Side-chain swaps in a minibinder against a CBS domain-containing protein

A phenylalanine on a loop is the most distinctive residue of this site, offering an aromatic face amid a mix of polar and nonpolar neighbours. It belongs to the target, a CBS domain-containing protein from unclassified Chloroflexota. The binder is a 94-residue minibinder that meets the target with its first two helices.

Target sequence: MPAVVRDTRTVEQVMSGQFAFCFPSTGLAQAARMMAQNRVIELPVIVDQRCLGYVSYLDILQRYVKAQLDARAADLVRTPLPEVRPDLPLADGVALLRESGRQLVLVTTSAGMPLGALTVRDVSRAMAAAA

Starting binder sequence: SKEERDKAIEKFGKTLSATYKQILKNLKEAGDEEGSDKLEDLYQEANNKVFRHVKSMKRFTKELKKLRKKKGGKVTLKQLEKFVKDFLKREAKR

Structure prediction before any mutation:
């Protein structure tokens, strides 16, 4: 069992280049639909190639229960959504997912432009492939 | 190269975002919430299928800039929808 073989992959090598996100103007019904279609419960809020944070499915549900359905993603934004550089070691990206409790961390260029996302699903897939 | 990729991402994102903002403003002024949702879906489809493919992003950006110039910077939702649909059909054949 080569349990001592170190995983040398970077976040960029494992991450999803395609990931779901919404805009500050996104309505709650649209955000919920996007979450269902993409099987995610947290959705980054991005405008002008910059991440403002994320919206949580539970916050949308709370607004639905309170009949506050005219709200937009901007009204529900939570911060921070962690951002990492693409060359960060995978192990550090996994640690950040665990420490933050988020479903994803955003991978950005040096200018802060989103390149992709490292999700718990990406990590699971990468661990299975290494087995 | 990574620098070439990052530049293509920047140009793609700026061009698409500018078009999105212009159309969204018009739809909001008209009170067209359904159109605004369709615009967001269209943006996501274009991004999901073009993003990170450097040559595709460069072609998309170039062609979208041509459309914007042809329409005097006033692209409609239907025009963008047709543009994206036609572009993706061509890319699928490559």

Every structure and outcome here is computed, and none is measured. Target residues are always labelled as such, so that phenylalanine is target F21, and unlabelled residues are the binder's. Each step is compared with the parent sequence, the best design up to that point, and its swaps carry forward only if the variant ranks higher.

What is the predicted verdict on D6E? Indifferent, with no real change in binding. D6, in helix 1, rests against target T109, and glutamate does the same. It keeps the negative charge and adds one methylene group, which this spot seems to accept without benefit. The parent sequence keeps D6.

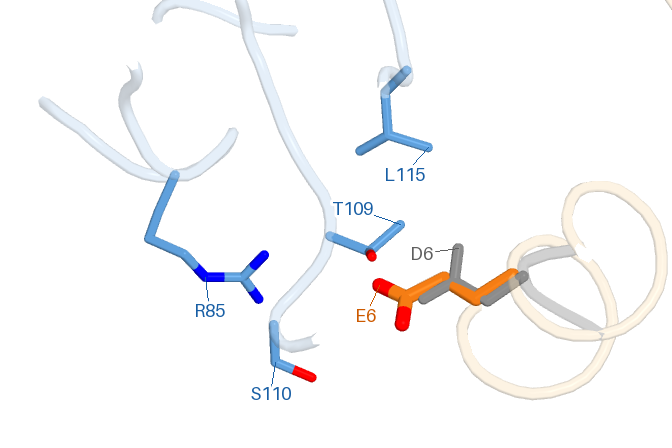
D6E near target T109 and L115, with the old side chain in gray, the new one in orange and target residues in blue. The close-ups each come from a single predicted structure, whose polar contacts are dashed; the discussion ignores those that don't recur across predictions.

Do D37T and N48W together make a weaker binder? Yes, binding is predicted to be weaker. In helix 2, D37 lies against target Q30, and N48 has a backbone hydrogen bond with target Q18. The variant cannot be placed reliably on the target, so its contacts are unknown. Threonine is a poor helix former and tryptophan is much bulkier than asparagine, so either could be responsible. Neither is kept.

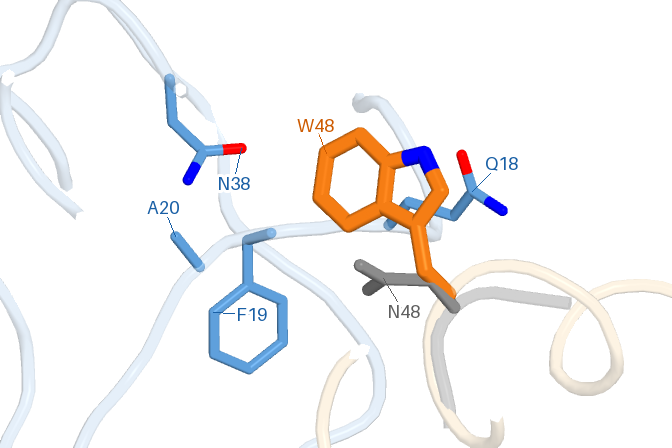
N48W beside target Q18, F19 and A20.

Would E33K with Q44V give a better or a worse binder? A far worse one, by prediction. Both sit in helix 2, where E33 forms a salt bridge with target R72, and Q44 touches target F21 and hydrogen-bonds to its backbone. No dependable complex emerges for the variant. Lysine would plausibly repel the arginine, and a valine side chain cannot hydrogen-bond, but this step does not separate their effects. The pair is dropped.

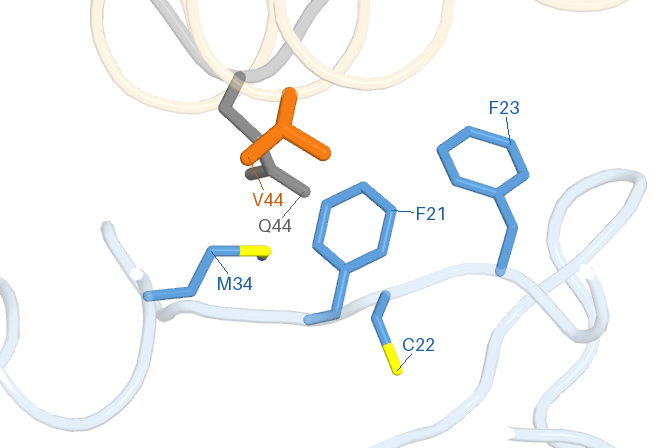
Q44V beside target F21, F23 and M34.

How should R52Y affect complex formation? It is predicted to be disfavoured, so R52 stays. This helix 2 arginine only grazes target G17, and the position of the tyrosine is uncertain. The swap trades a flexible positive side chain for a rigid neutral ring, but the contacts do not explain the decline.

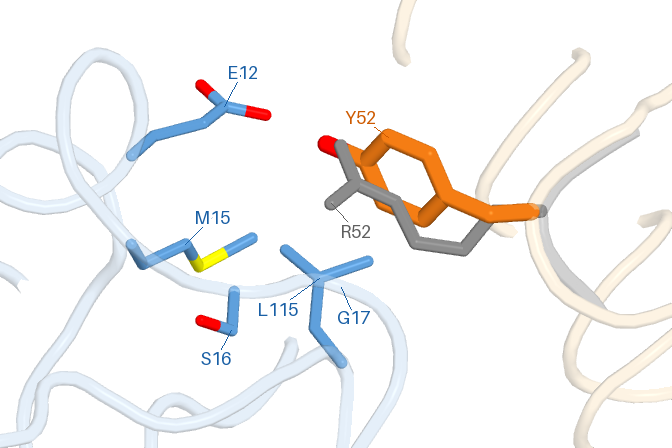
R52Y with target E12, S16 and G17.

If K49S and F51N were made, would you expect a stronger or a weaker binder? Much weaker, in the prediction. On helix 2, K49 has only a marginal contact with target Q18, while F51 presses against target L115. The variant has no trustworthy bound arrangement. A short, polar asparagine may cover that leucine poorly, although serine could also contribute by weakening the helix. Both swaps are left behind.

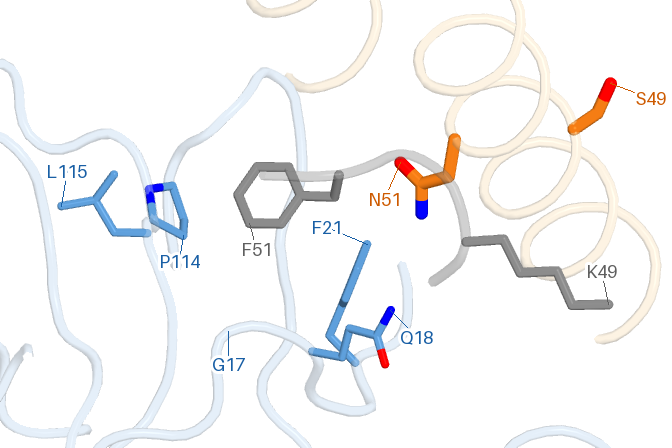
F51N and K49S, overlaid on the earlier design's pose, near target G17, Q18 and L115.

What is the verdict on S17R? Strongly unfavourable, with much weaker predicted binding. S17, in helix 1, just brushes target D48. An arginine might seem a natural partner for that acid, but the variant finds no convincing fit. Perhaps the long side chain lacks room, or competes with K21, which already pairs with target D48. Serine remains.

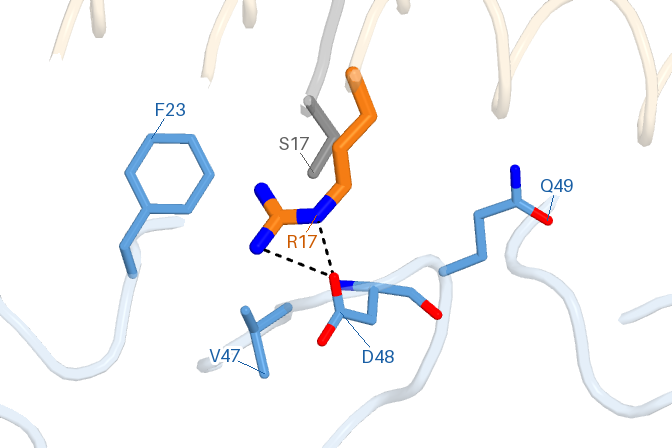
S17R near target F23, D48 and Q49.

Do R5G and Q44L weaken binding? Yes, the predicted loss is large. R5, in helix 1, forms a salt bridge with target E12 and leans on target L115, while Q44 meets target F21. The new contacts cannot be read with confidence. Glycine removes the side chain and tends to loosen helices, and leucine puts a forked, nonpolar end in place of glutamine's amide. Neither can be singled out, and the parent sequence is unchanged.

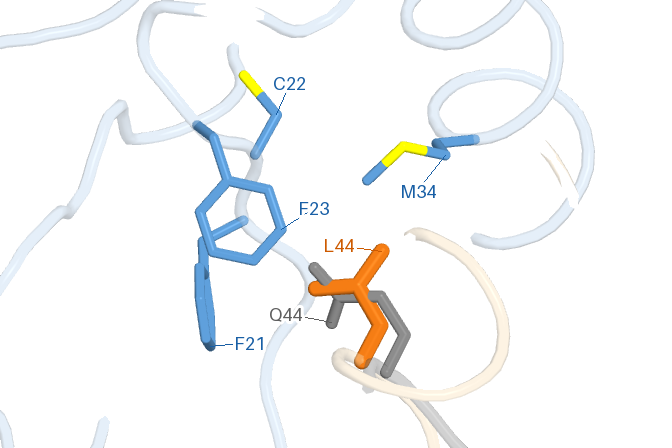
Q44L next to target F21, F23 and M34.

Does combining G13A with E81G make the binder better or worse? Worse, as modelled. G13, in helix 1, only skims target Q49, and E81, in helix 4, has no lasting contact with the target. Where the variant would sit is uncertain. Even a methyl group might crowd the close approach that glycine allows, while a new glycine could destabilise helix 4. The contacts cannot decide between these ideas, and both swaps are set aside.

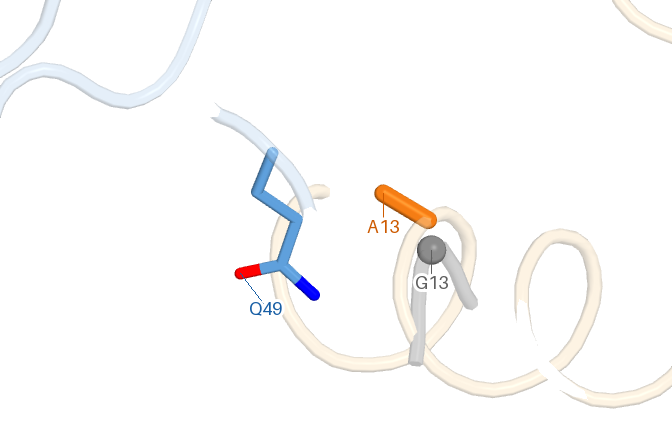
G13A beside target Q49.

What do R5Y and E40Y together do to complex formation? It is predicted to be strongly disfavoured. Besides altering R5, this step replaces a helix 2 glutamate that lies against target F23 and T26 and hydrogen-bonds to the threonine. How the variant would dock is unclear. Both swaps put a stiff ring where a flexible charged chain was, and either might fit badly. They are not carried forward.

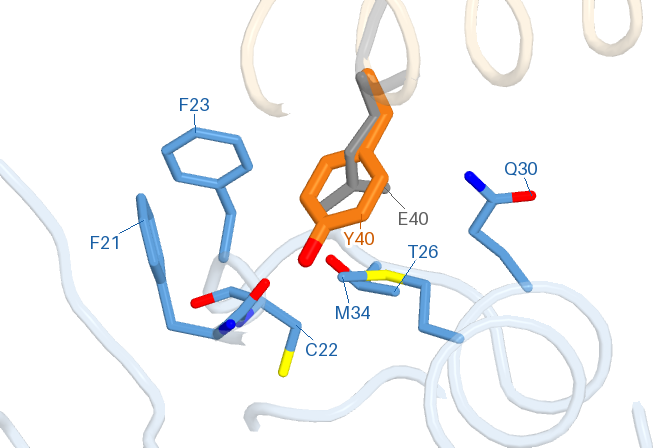
E40Y, laid onto the earlier design's pose, with target F23, T26 and Q30.

If N48L were made, would you call the result stronger or weaker? Much weaker, by prediction, and N48 is retained. The asparagine has a backbone hydrogen bond with target Q18, whereas the leucine variant cannot be positioned with any certainty. Since tryptophan here is also part of a losing pair, a reasonable inference is that this stretch of target loop prefers a compact polar neighbour.

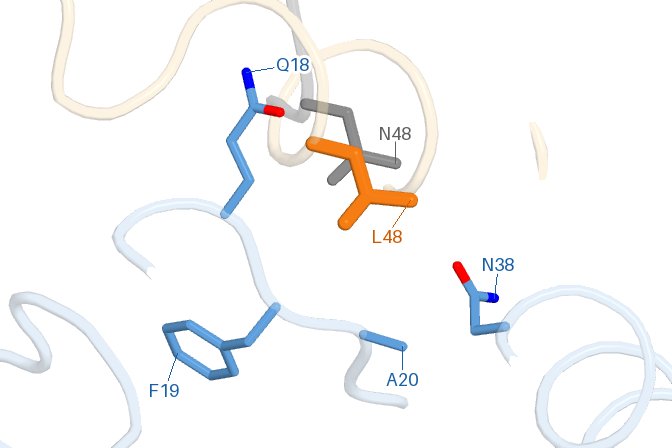
N48L near target Q18, F19 and N38.

What is the verdict on R5Y alone? Unfavourable, with a large drop in predicted binding. This swap is thus damaging without E40Y, and it is discarded. Arginine offers both a charge to target E12 and a long, flexible stem to target L115. With no reliable placement for tyrosine, it is unclear whether one of these features is missed or the ring simply does not fit.

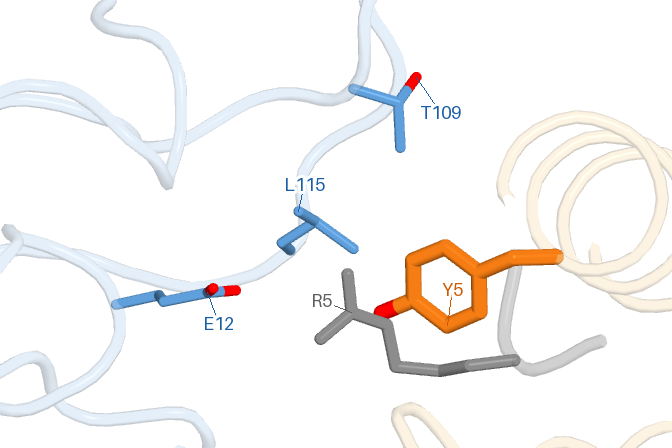
R5Y among target E12, T109 and L115.

Does E40W make a weaker binder? Yes, binding is expected to be far weaker, so E40 stays. Glutamate fits against target F23 and T26 while hydrogen-bonding to the latter. Tryptophan might look like a good match for the nearby phenylalanine, yet no credible complex results. The position probably suits a slender side chain with a polar tip better than a broad ring, which also agrees with the outcome of the pair containing E40Y.

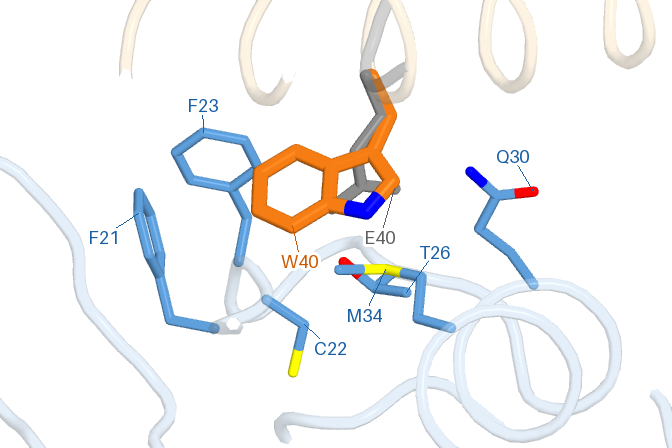
E40W, superimposed on the earlier design's pose, near target F23, T26 and Q30.

Would you judge that K14S gives a better or a worse binder? Neither, as predicted binding stays comparable. K14, in helix 1, hardly reaches target Q49, while S14 has a backbone hydrogen bond with it. Elsewhere, K21 now rests against target D48 and E40 against target Q30. These added contacts bring no clear advantage, a reminder that a busier interface need not rank higher. The parent sequence keeps K14.

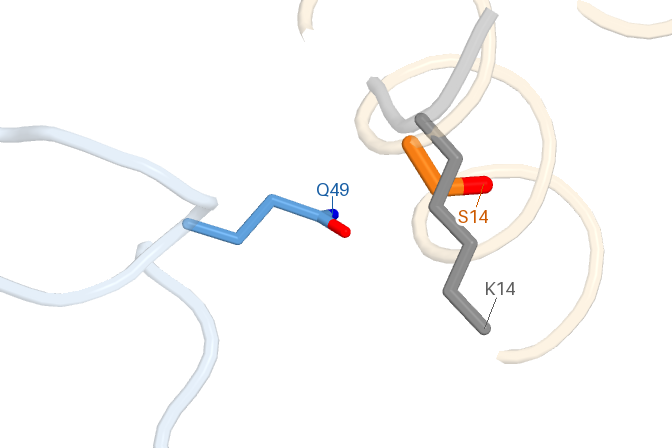
K14S next to target Q49.

How would I9L and N47Y affect complex formation? It is predicted to be strongly favoured, and both swaps enter the parent sequence. In helix 1, I9 has a backbone hydrogen bond with target Q49, whereas L9 settles against target M113. In helix 2, N47 scarcely meets target F21, but Y47 lies against that ring and hydrogen-bonds to the backbone of target P114. Meanwhile N48 trades its bond with target Q18 for one to the backbone of target F19, and R5 loses its salt bridge with target E12. Better coverage of the nonpolar surface is a likely reason for the gain, though the credit cannot be divided between the swaps.

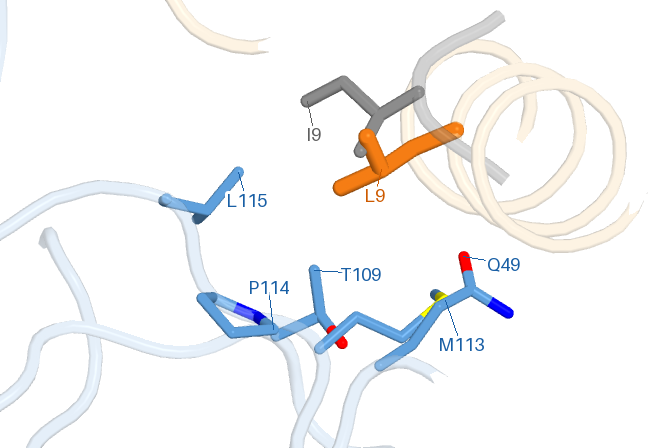
I9L near target Q49, M113 and P114.

If Q44V were now made alone, would the result be stronger or weaker? Stronger, in the prediction, and V44 is carried forward. In the parent sequence, Q44 hydrogen-bonds to the backbone of target F21 and touches target F21 and M34. Valine gives up the bond and the methionine contact, and nestles against both target F21 and F23. A compact nonpolar group seems to suit these rings. The same swap fares badly alongside E33K, which casts suspicion on the charge reversal, although the parent sequence also differs between the two steps.

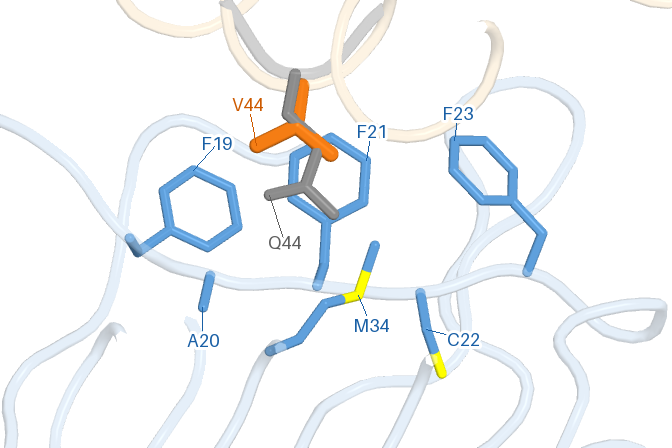
Q44V with target F21, F23 and M34.

What is the verdict on K21R with Y47I? Strongly unfavourable, with far weaker computed binding. K21, in helix 1, forms a salt bridge with target D48. Y47 lies against target F19 and F21 and bonds to the backbone of target P114. The variant's own contacts are unresolved. Arginine keeps the positive charge, while isoleucine lacks tyrosine's ring, reach and hydroxyl, so Y47I is the likelier cause on chemical grounds, but it is not tested alone. Neither swap is kept.

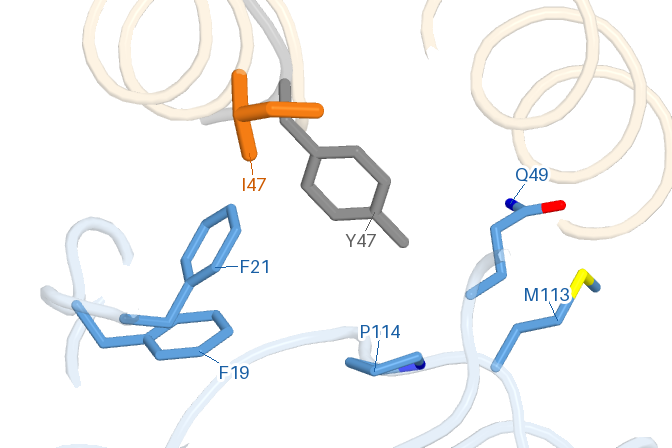
Y47I among target F19, F21 and P114.

Do D37N and F51K make a weaker binder? No, a stronger one is predicted, and both helix 2 swaps are kept. N37 does what D37 does in the parent sequence, resting against target Q30 and sharing a backbone hydrogen bond with it. K51 preserves phenylalanine's contact with target L115 and adds hydrogen bonds to the backbones of target G17 and L115. At the same time, Y47 loses touch with target F19, and R52 gives up a bond it has in the parent sequence to the backbone of target G17. Lysine plausibly covers the leucine with its stem while its amine reaches backbone carbonyls, though removing the charge at position 37 may also help.

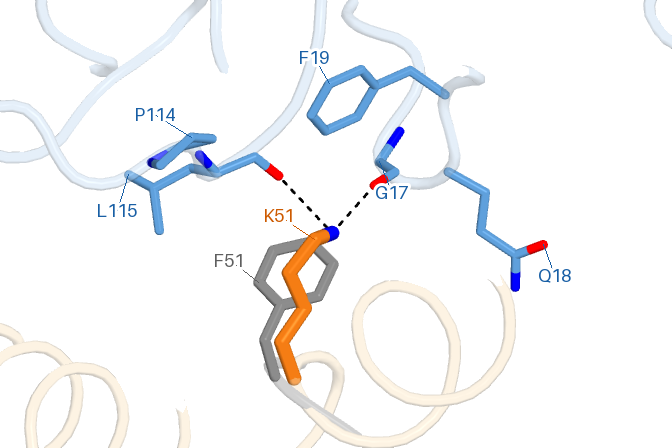
F51K beside target G17, P114 and L115.

The best design of the series carries I9L, D37N, Q44V, N47Y and F51K. It ranks far above the start, and its interface is predicted with confidence.

Final binder sequence: SKEERDKALEKFGKTLSATYKQILKNLKEAGDEEGSNKLEDLYVEAYNKVKRHVKSMKRFTKELKKLRKKKGGKVTLKQLEKFVKDFLKREAKR

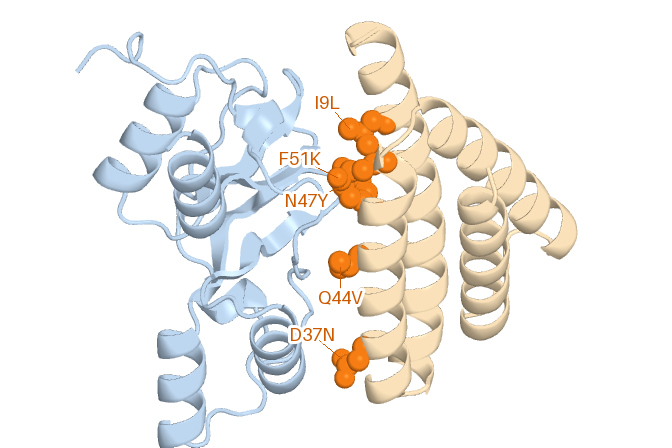
The whole final complex, with the target in pale blue, the binder in pale orange and the side chains that differ from the start as orange spheres.

For this target, the predictions favour a nonpolar centre built around target F21 and F23. Tyrosines at 20, 43 and 47 and a compact valine at 44 cover those rings, with Y47 also bonding to the target backbone. Leucine at 9 meets target M113, and long, flexible side chains, R5 and K51, lie against target L115. Around this centre they favour matched polar partners: K21 for target D48, E33 for target R72, E40 for target T26, N37 and D41 for target Q30, and N48 and K51 for the target's exposed backbone.

They argue against tyrosine at 5 or 52, arginine at 17, a bulky ring at 40 and leucine at 48. With less certainty, because the swaps come in pairs, they also discourage reversing the charge at 33, enlarging G13, removing the ring at 47 and placing a short polar side chain at 51.